An exposed edge of β-sheet poses a particular chemical problem: its backbone offers hydrogen bonds that water already satisfies, so a binder must replace that water while accommodating the surrounding side chains. On 8-oxo-dGTP diphosphatase from Cocleimonas, such a strand lies beside a helix, amid a mixture of hydrophobic and acidic residues. The binder considered here is an 84-residue minibinder. None of its variants has been made or assayed, and all structures and binding effects are computed.

Target sequence: MIIRVAVAAIINQDKEVLIAKRSKDQHQGNKWEFPGGKVEANETSQEALHREIMEELGIDIQSSSEMTSITHEYIEENPDNSKTVILDVFDVRDWRGEPKGVEGQPIRWVTVSEIDDYEFPIANVEIVNIIKHL

Starting binder: RILFKNGEELDEIRIRFYKKDGHYIAIITLYFKNSNRIHIIIMPFKESLSPERIVSDFEKKLKEYLEDPEEYLEEFKRMLEELQ

Predicted complex (target, then binder):
Amino acid sequence: MIIRVAVAAIINQDKEVLIAKRSKDQHQGNKWEFPGGKVEANETSQEALHREIMEELGIDIQSSSEMTSITHEYIEENPDNSKTVILDVFDVRDWRGEPKGVEGQPIRWVTVSEIDDYEFPIANVEIVNIIKHL
Amino acid sequence: RILFKNGEELDEIRIRFYKKDGHYIAIITLYFKNSNRIHIIIMPFKESLSPERIVSDFEKKLKEYLEDPEEYLEEFKRMLEELQ
Repeated sequence: MIIRVAVAAIINQDKEVLIAKRSKDQHQGNKWEFPGGKVEANETSQEALHREIMEELGIDIQSSSEMTSITHEYIEENPDNSKTVILDVFDVRDWRGEPKGVEGQPIRWVTVSEIDDYEFPIANVEIVNIIKHL
Repeated sequence: RILFKNGEELDEIRIRFYKKDGHYIAIITLYFKNSNRIHIIIMPFKESLSPERIVSDFEKKLKEYLEDPEEYLEEFKRMLEELQ
């Protein structure tokens, strides 16, 4: 099974990156993530990025460019249970509107030095590393 | 020279290995010289598996990606011994 997800590194003029708490995982402590969502069959990952960011944050991305693609291969004893998650990570510096948690989710602007104080799923750790070298 | 299974040239391989919730977790991260893509392999092993089985399964997977995995396999064996 292969799942493709578009993920936004939204960076403001103060070099802060936007992080959000997953709404369905709000009961699982302080885990945070970069905003984004699944790429559907009838769209590109950039199209999915723009759509998901409008839905989640209420902003209209004016430009974005792909920074990296991170493939997570989860191995299981039974190979039929193995899965692959691909994150297409986009650099986003230009949008209209003010970000807010449209679904009520908490959001925060954090600096590169602050980001290590937050707990991320293992799938997002390499995104943190990439952002630190921008 | 180490090549990924599709012929891409690897830049760096990182291996993390730790215990969590009755499992050993091996994480292999592959960085490529001419690409911004990253490939990560996550392999859980039940702690009840023999060390020989864990090493054999790790070696089998590593050979899918690397023509000459020996140095990394020896590093993995050392890490496993330290956790046991």

Initially, the binder's third strand pairs with target residues Ser69 to Ile75 through Ile38, Ile40 and Ile42. Its second strand meets Ile122 and Glu126 on the target helix, and its own helix reaches target Glu73 and Ile75. Each round mutates the best design so far, called the template, and mutations are carried forward only when predicted binding improves. Mutated positions always belong to the binder.

## Round 1: Y18L and R37M

Tyr18, in the first strand, grazes target Ile122, while loop residue Arg37 brushes Thr68 and Ser69. After Y18L and R37M, the binder is predicted to bind more loosely. Met37 rests against target Glu66, Thr68 and Ser69, but Leu18 has no lasting contact. Removing a positive charge near an acidic surface may contribute.

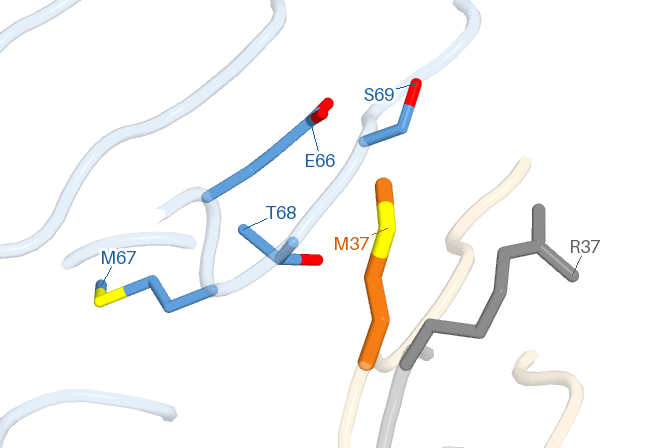
R37M beside target Glu66 to Ser69, with the old binder overlaid on the new pose, the old side chain gray, the new one orange and target residues blue. Only one of the repeated predictions is pictured each time, with dashes for its possible hydrogen bonds; only those that persist from model to model count as bonds in the text.

## Round 2: H39F and P44F

In the third strand, His39 lies against target Thr71 and hydrogen-bonds to Glu73; Pro44 scarcely reaches Ile75. The prediction for this pair is poorer binding. Phe44 pairs with the backbone of target Glu73 and Ile75 and contacts His72, Tyr74 and Ile122, whereas Phe39 makes only glancing contacts. The losses at 39 may outweigh the gains at 44.

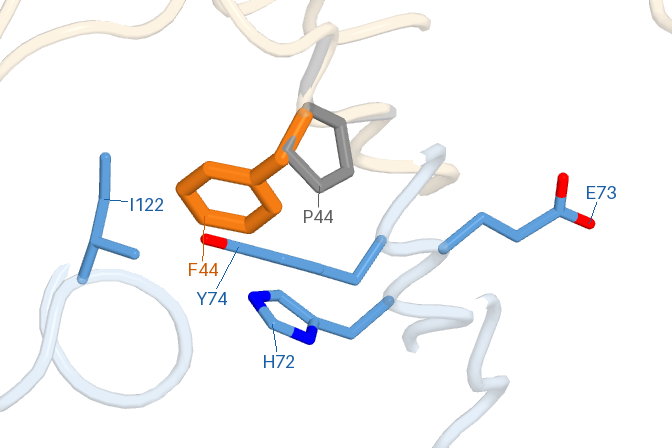
P44F near target His72, Tyr74 and Ile122, with the old binder overlaid on the new pose.

## Round 3: T29R and P44Q

Second-strand Thr29 just reaches target Glu126, and Pro44 skims Ile75. Together, T29R and P44Q are predicted to stabilize the complex, and the variant becomes the template. Arg29 forms a salt bridge with Glu126. Gln44 pairs with the backbone of target Glu73 and Ile75, contacts Tyr74 and hydrogen-bonds to His72, which the phenylalanine side chain could not do.

The strand pairing slides by two residues, placing binder Ile42 among target Ile70, His72, Ile122 and Ala123. Glutamine supplies the backbone NH that proline lacks, which plausibly supports this register.

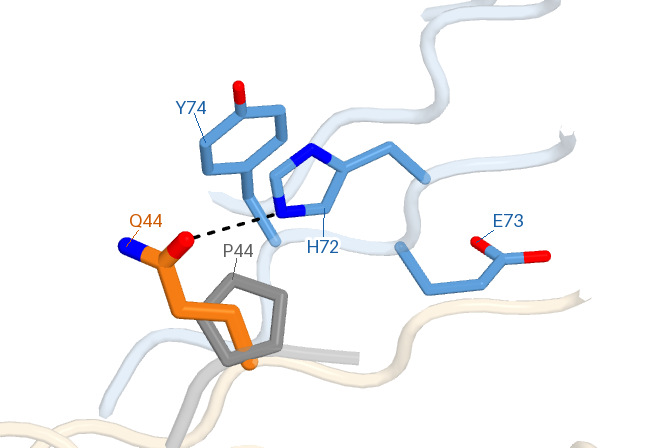
P44Q beside target His72, Glu73 and Tyr74, with the old binder overlaid on the new pose.

## Round 4: I42T and R53E

Ile42 occupies that largely hydrophobic cluster, and helical Arg53 hydrogen-bonds to the backbone of target Glu76 and Glu77. Of template and variant, the template is predicted to bind far better. The pose shifts, Thr42 reverts to the original register without the side-chain packing, and Glu53 disengages. Lost burial and charge repulsion could both contribute.

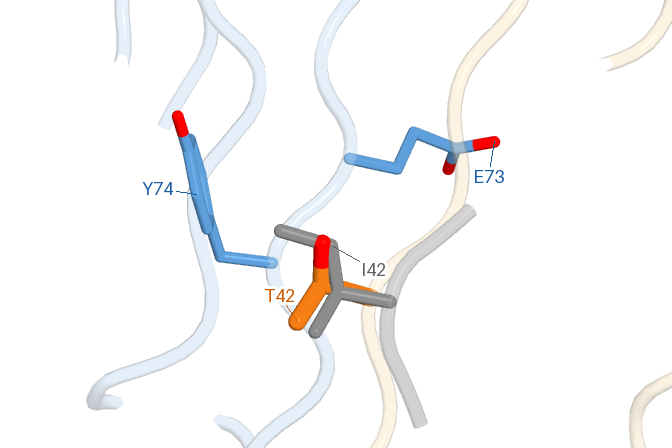
I42T near target Glu73 and Tyr74, with the old binder overlaid on the new pose.

## Round 5: R29M and H39Y

Arg29 is salt-bridged to target Glu126, and His39 now hydrogen-bonds to Thr71. With R29M and H39Y, the binder is expected to bind about as before. Met29 loses contact and Tyr39 settles against target Ser69, suggesting that neither polar interaction is essential.

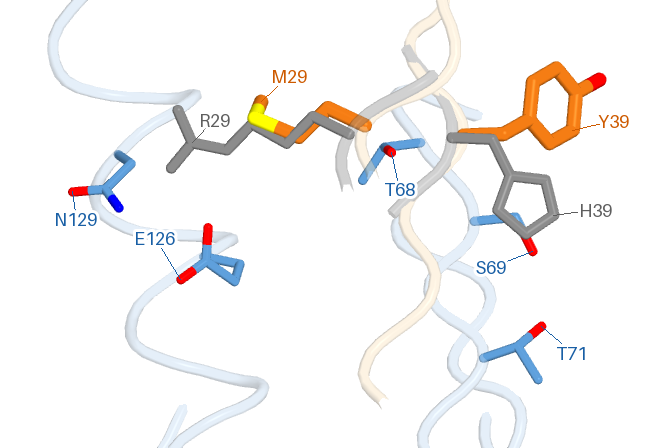
H39Y and R29M with target Ser69, Thr71 and Glu126.

## Round 6: Y18F and I41V

Tyr18 and third-strand Ile41 lightly touch target Ile122 and Thr71, respectively. Predicted binding is essentially unaffected. Phe18 packs against Ile122 and Val41 remains marginal, as might be expected of conservative substitutions at the periphery.

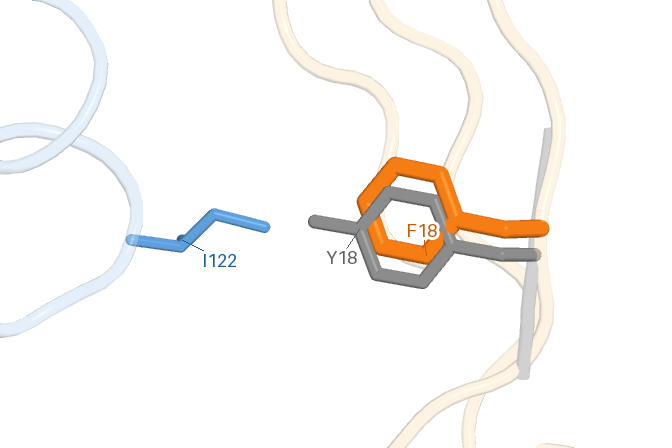
Y18F beside target Ile122.

## Round 7: I27F and I42N

Second-strand Ile27 leans on target Glu126, while Ile42 sits between the target's strand and helix. These mutations strongly destabilize the modelled complex. Phe27 adds contacts with target Ile122 and Val125. Asn42 keeps the backbone pairing and hydrogen-bonds to His72 but abandons Ile70, Ile122 and Ala123, so a polar amide probably suits this cluster poorly.

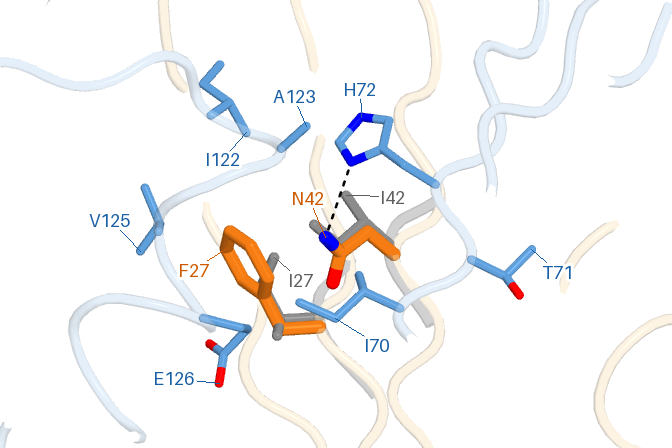
I42N and I27F with target Ile70, His72, Ile122 and Glu126.

## Round 8: I41F and I42M

Ile41 brushes target Thr71, and Ile42 contacts Ile70, His72, Ile122 and Ala123. The template is expected to be the better binder. Phe41 packs on Thr71 and Met42 retains isoleucine's partners, so these contacts do not explain the decline. Losing two β-branched residues, which favor strand geometry, may matter.

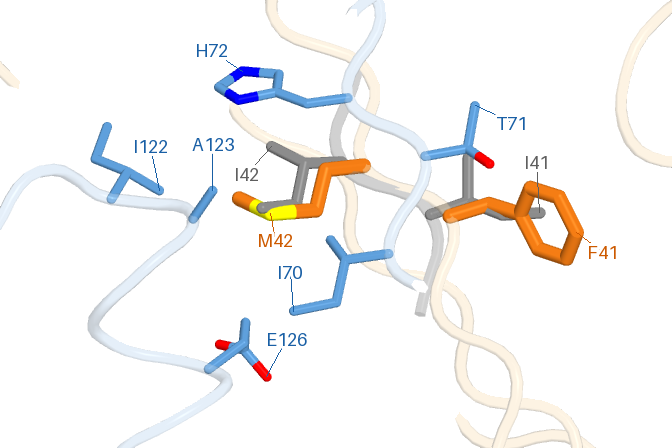
I42M and I41F with target Ile70, Thr71, His72 and Ile122.

## Round 9: R16E and D57E

First-strand Arg16 forms a salt bridge with target Glu126, and helical Asp57 rests on Ile75. After R16E and D57E, the predicted affinity is much the same. Glu57 preserves its contact while Glu16 makes none, perhaps tolerably because binder Arg29 still pairs with Glu126.

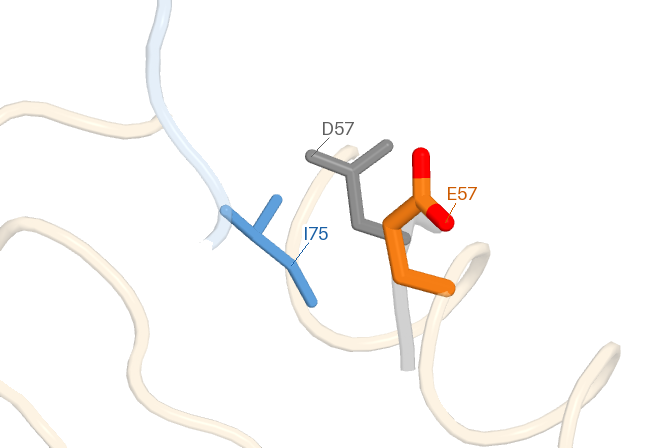
D57E beside target Ile75.

## Round 10: I27R and M43Y

Ile27 contacts target Glu126, and third-strand Met43 contacts Glu73. The computed result is poorer binding. Arg27 gains a salt bridge to Glu126 as binder Arg16 loses its own, and Tyr43 reaches both Glu73 and Ile75. This exchange offers no clear explanation, although a third arginine may crowd the site.

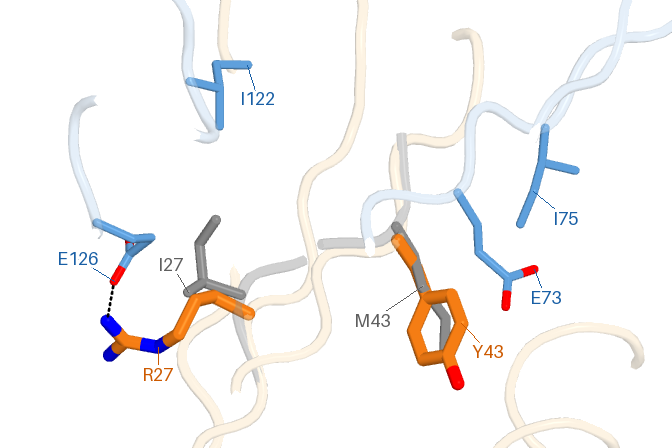
M43Y and I27R with target Glu73, Ile75 and Glu126.

## Round 11: R29D and K46R

Arg29 and Lys46, the latter ending the third strand, form salt bridges with target Glu126 and Glu76, respectively. R29D and K46R leave the complex's predicted stability unchanged. Arg46 keeps its bridge and adds a backbone hydrogen bond to Ile75. Asp29 places like charges together, so either that penalty is small or Arg46 offsets it.

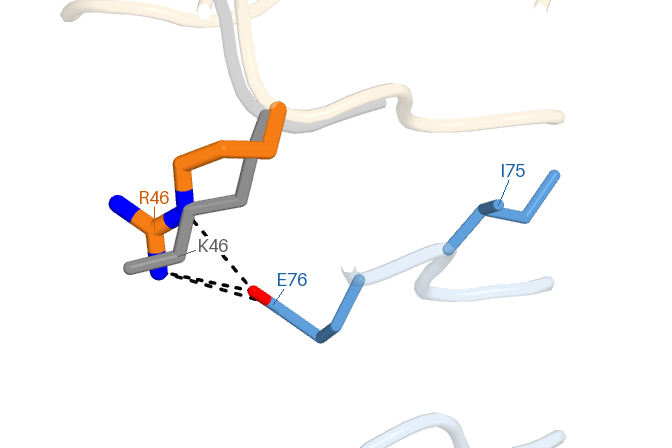
K46R beside target Ile75 and Glu76.

## Round 12: I40H and D57W

Ile40 pairs with the backbone of target Ser69 and Thr71 and packs against Ile70, Glu126 and Ile130; Asp57 touches Ile75. The comparison predicts much stronger binding for the template. Trp57 still contacts Ile75. His40 hydrogen-bonds to Glu126 but loses the Ser69 pairing, and its polar ring probably fits badly between two isoleucines.

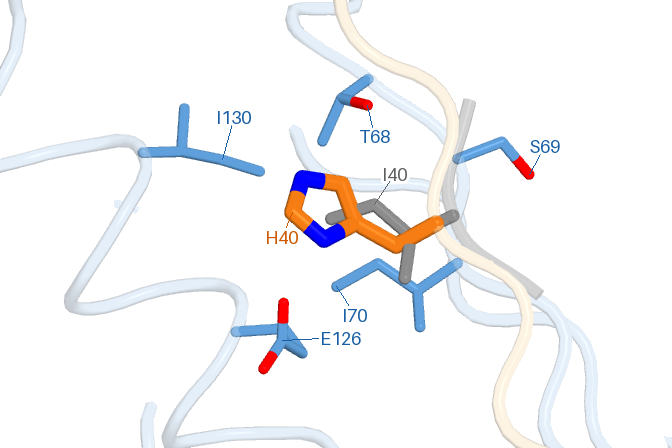
I40H with target Ser69, Ile70, Glu126 and Ile130.

## Round 13: F17L and Q44P

First-strand Phe17 has no persistent target contact, whereas Gln44 engages target His72 through Ile75. With F17L and Q44P, the binder is expected to bind more loosely. Leu17 stays clear of the target, Pro44 only grazes Ile75, and the pose shifts, restoring several starting contacts. Proline's missing NH is the probable cause.

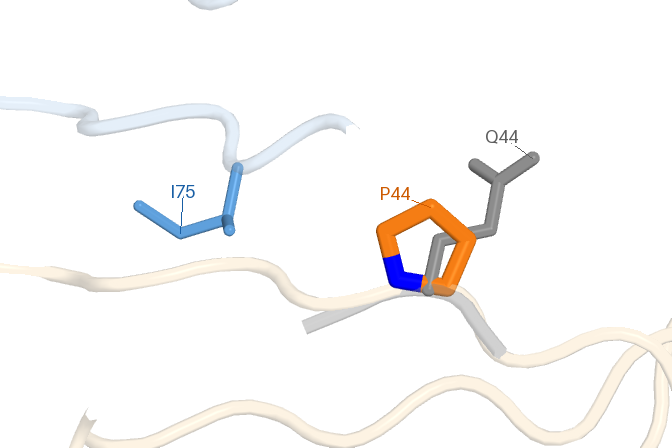
Q44P near target Ile75, with the old binder overlaid on the new pose.

## Round 14: I41Q and K61M

Ile41 skims target Thr71, and helical Lys61 forms a salt bridge with Glu73. The prediction is for little change in binding. Gln41 packs against Thr71 while Met61 disengages, suggesting another dispensable surface charge pair.

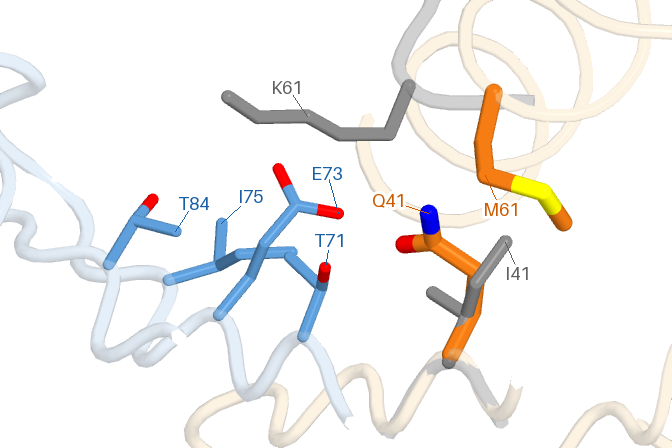
K61M and I41Q with target Thr71, Glu73 and Ile75.

## Round 15: F4M and K46P

Loop residue Phe4 makes no steady target contact, and Lys46 is salt-bridged to target Glu76. F4M and K46P are predicted to stabilize the complex, and both enter the template. Met4 remains uninvolved, and Pro46 touches Glu76 without a salt bridge. The contacts do not account for the gain; proline might stiffen the strand's end.

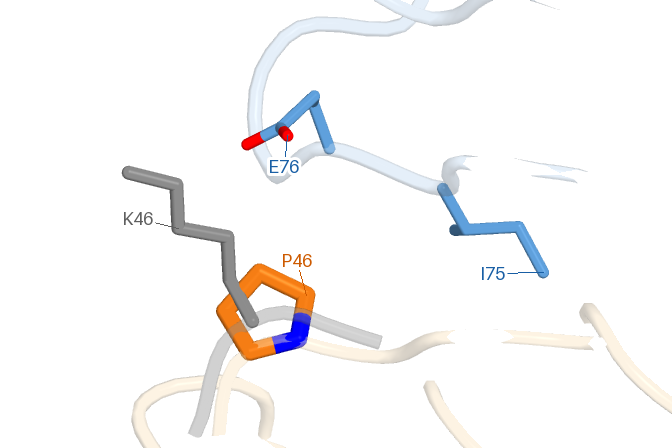
K46P beside target Ile75 and Glu76.

## Round 16: K20R and I38L

First-strand Lys20 grazes target Ile122, and the backbone of Ile38 hydrogen-bonds to Thr68. Neither template nor variant is predicted to bind better. Arg20 contacts Ile122 and hydrogen-bonds to the backbone of target Phe120; Leu38 keeps its bond and reaches Ile130. These additions may be too peripheral to matter.

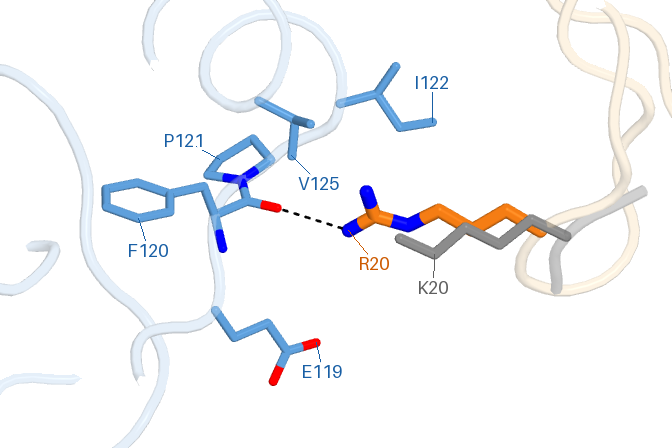
K20R with target Phe120 and Ile122.

## Round 17: I42N and P46W

Ile42 fills its cluster, and Pro46 rests on target Glu76. After I42N and P46W, the binder is predicted to bind far more loosely. Trp46 adds a hydrogen bond to Glu76, while Asn42 again trades hydrophobic packing for a bond to His72. The same decline with a different companion mutation implicates Asn42.

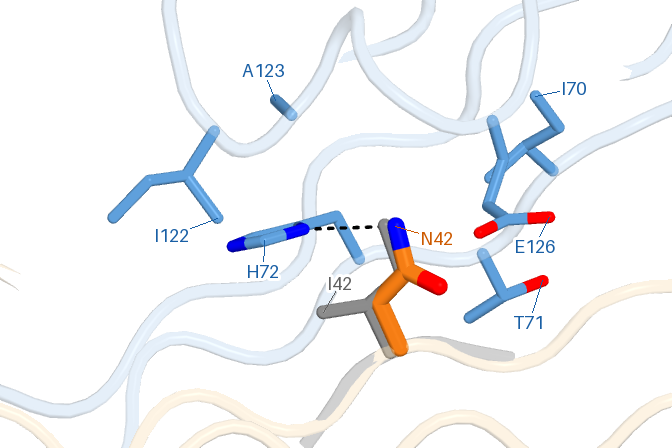
I42N with target Ile70, His72, Ile122 and Ala123.

## Round 18: R29N and Y65R

Arg29 pairs with target Glu126, and helical Tyr65 hydrogen-bonds to Glu73. Computed binding is about the same. Neither Asn29 nor Arg65 holds a target contact, again suggesting that these polar interactions contribute little individually.

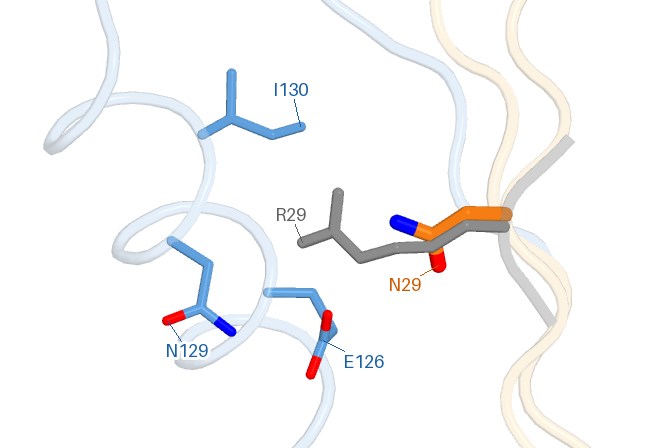
R29N near target Glu126, Asn129 and Ile130.

## What the target asks of a binder

The best design comes from round 15. It carries F4M, T29R, P44Q and K46P and is predicted to bind far better than the starting binder, with a confidently modelled interface.

Final binder: RILMKNGEELDEIRIRFYKKDGHYIAIIRLYFKNSNRIHIIIMQFPESLSPERIVSDFEKKLKEYLEDPEEYLEEFKRMLEELQ

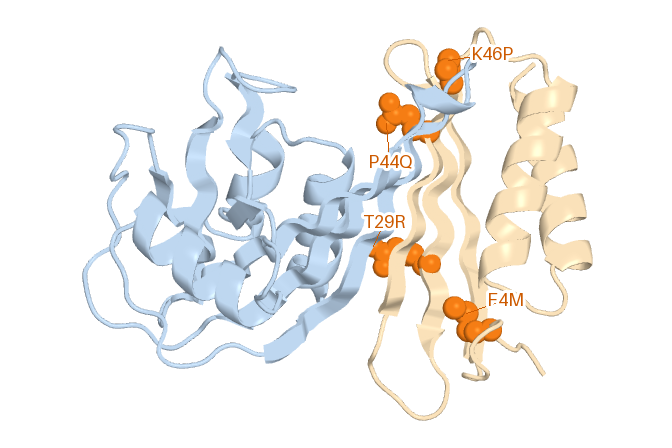
The final complex, with the target pale blue, the binder pale orange and side chains that differ from the start as orange spheres.

The predictions favor a strand paired with target Ser69 to Ile75 through binder positions 40, 42 and 44. Isoleucine is preferred at 40, against target Ile70 and Ile130, and at 42, against Ile70, His72, Ile122 and Ala123. Position 44 appears to need a backbone NH, with glutamine also reaching His72. Proline is accommodated at 46, and isoleucine remains the best-supported choice at 27. Because the mutations come in pairs, these assignments are inferences.

Individual salt bridges from binder positions 16, 29 and 61 appear optional. The predictions argue chiefly against proline at 44 and against polar residues at 40 or 42, even when they offer a new hydrogen bond.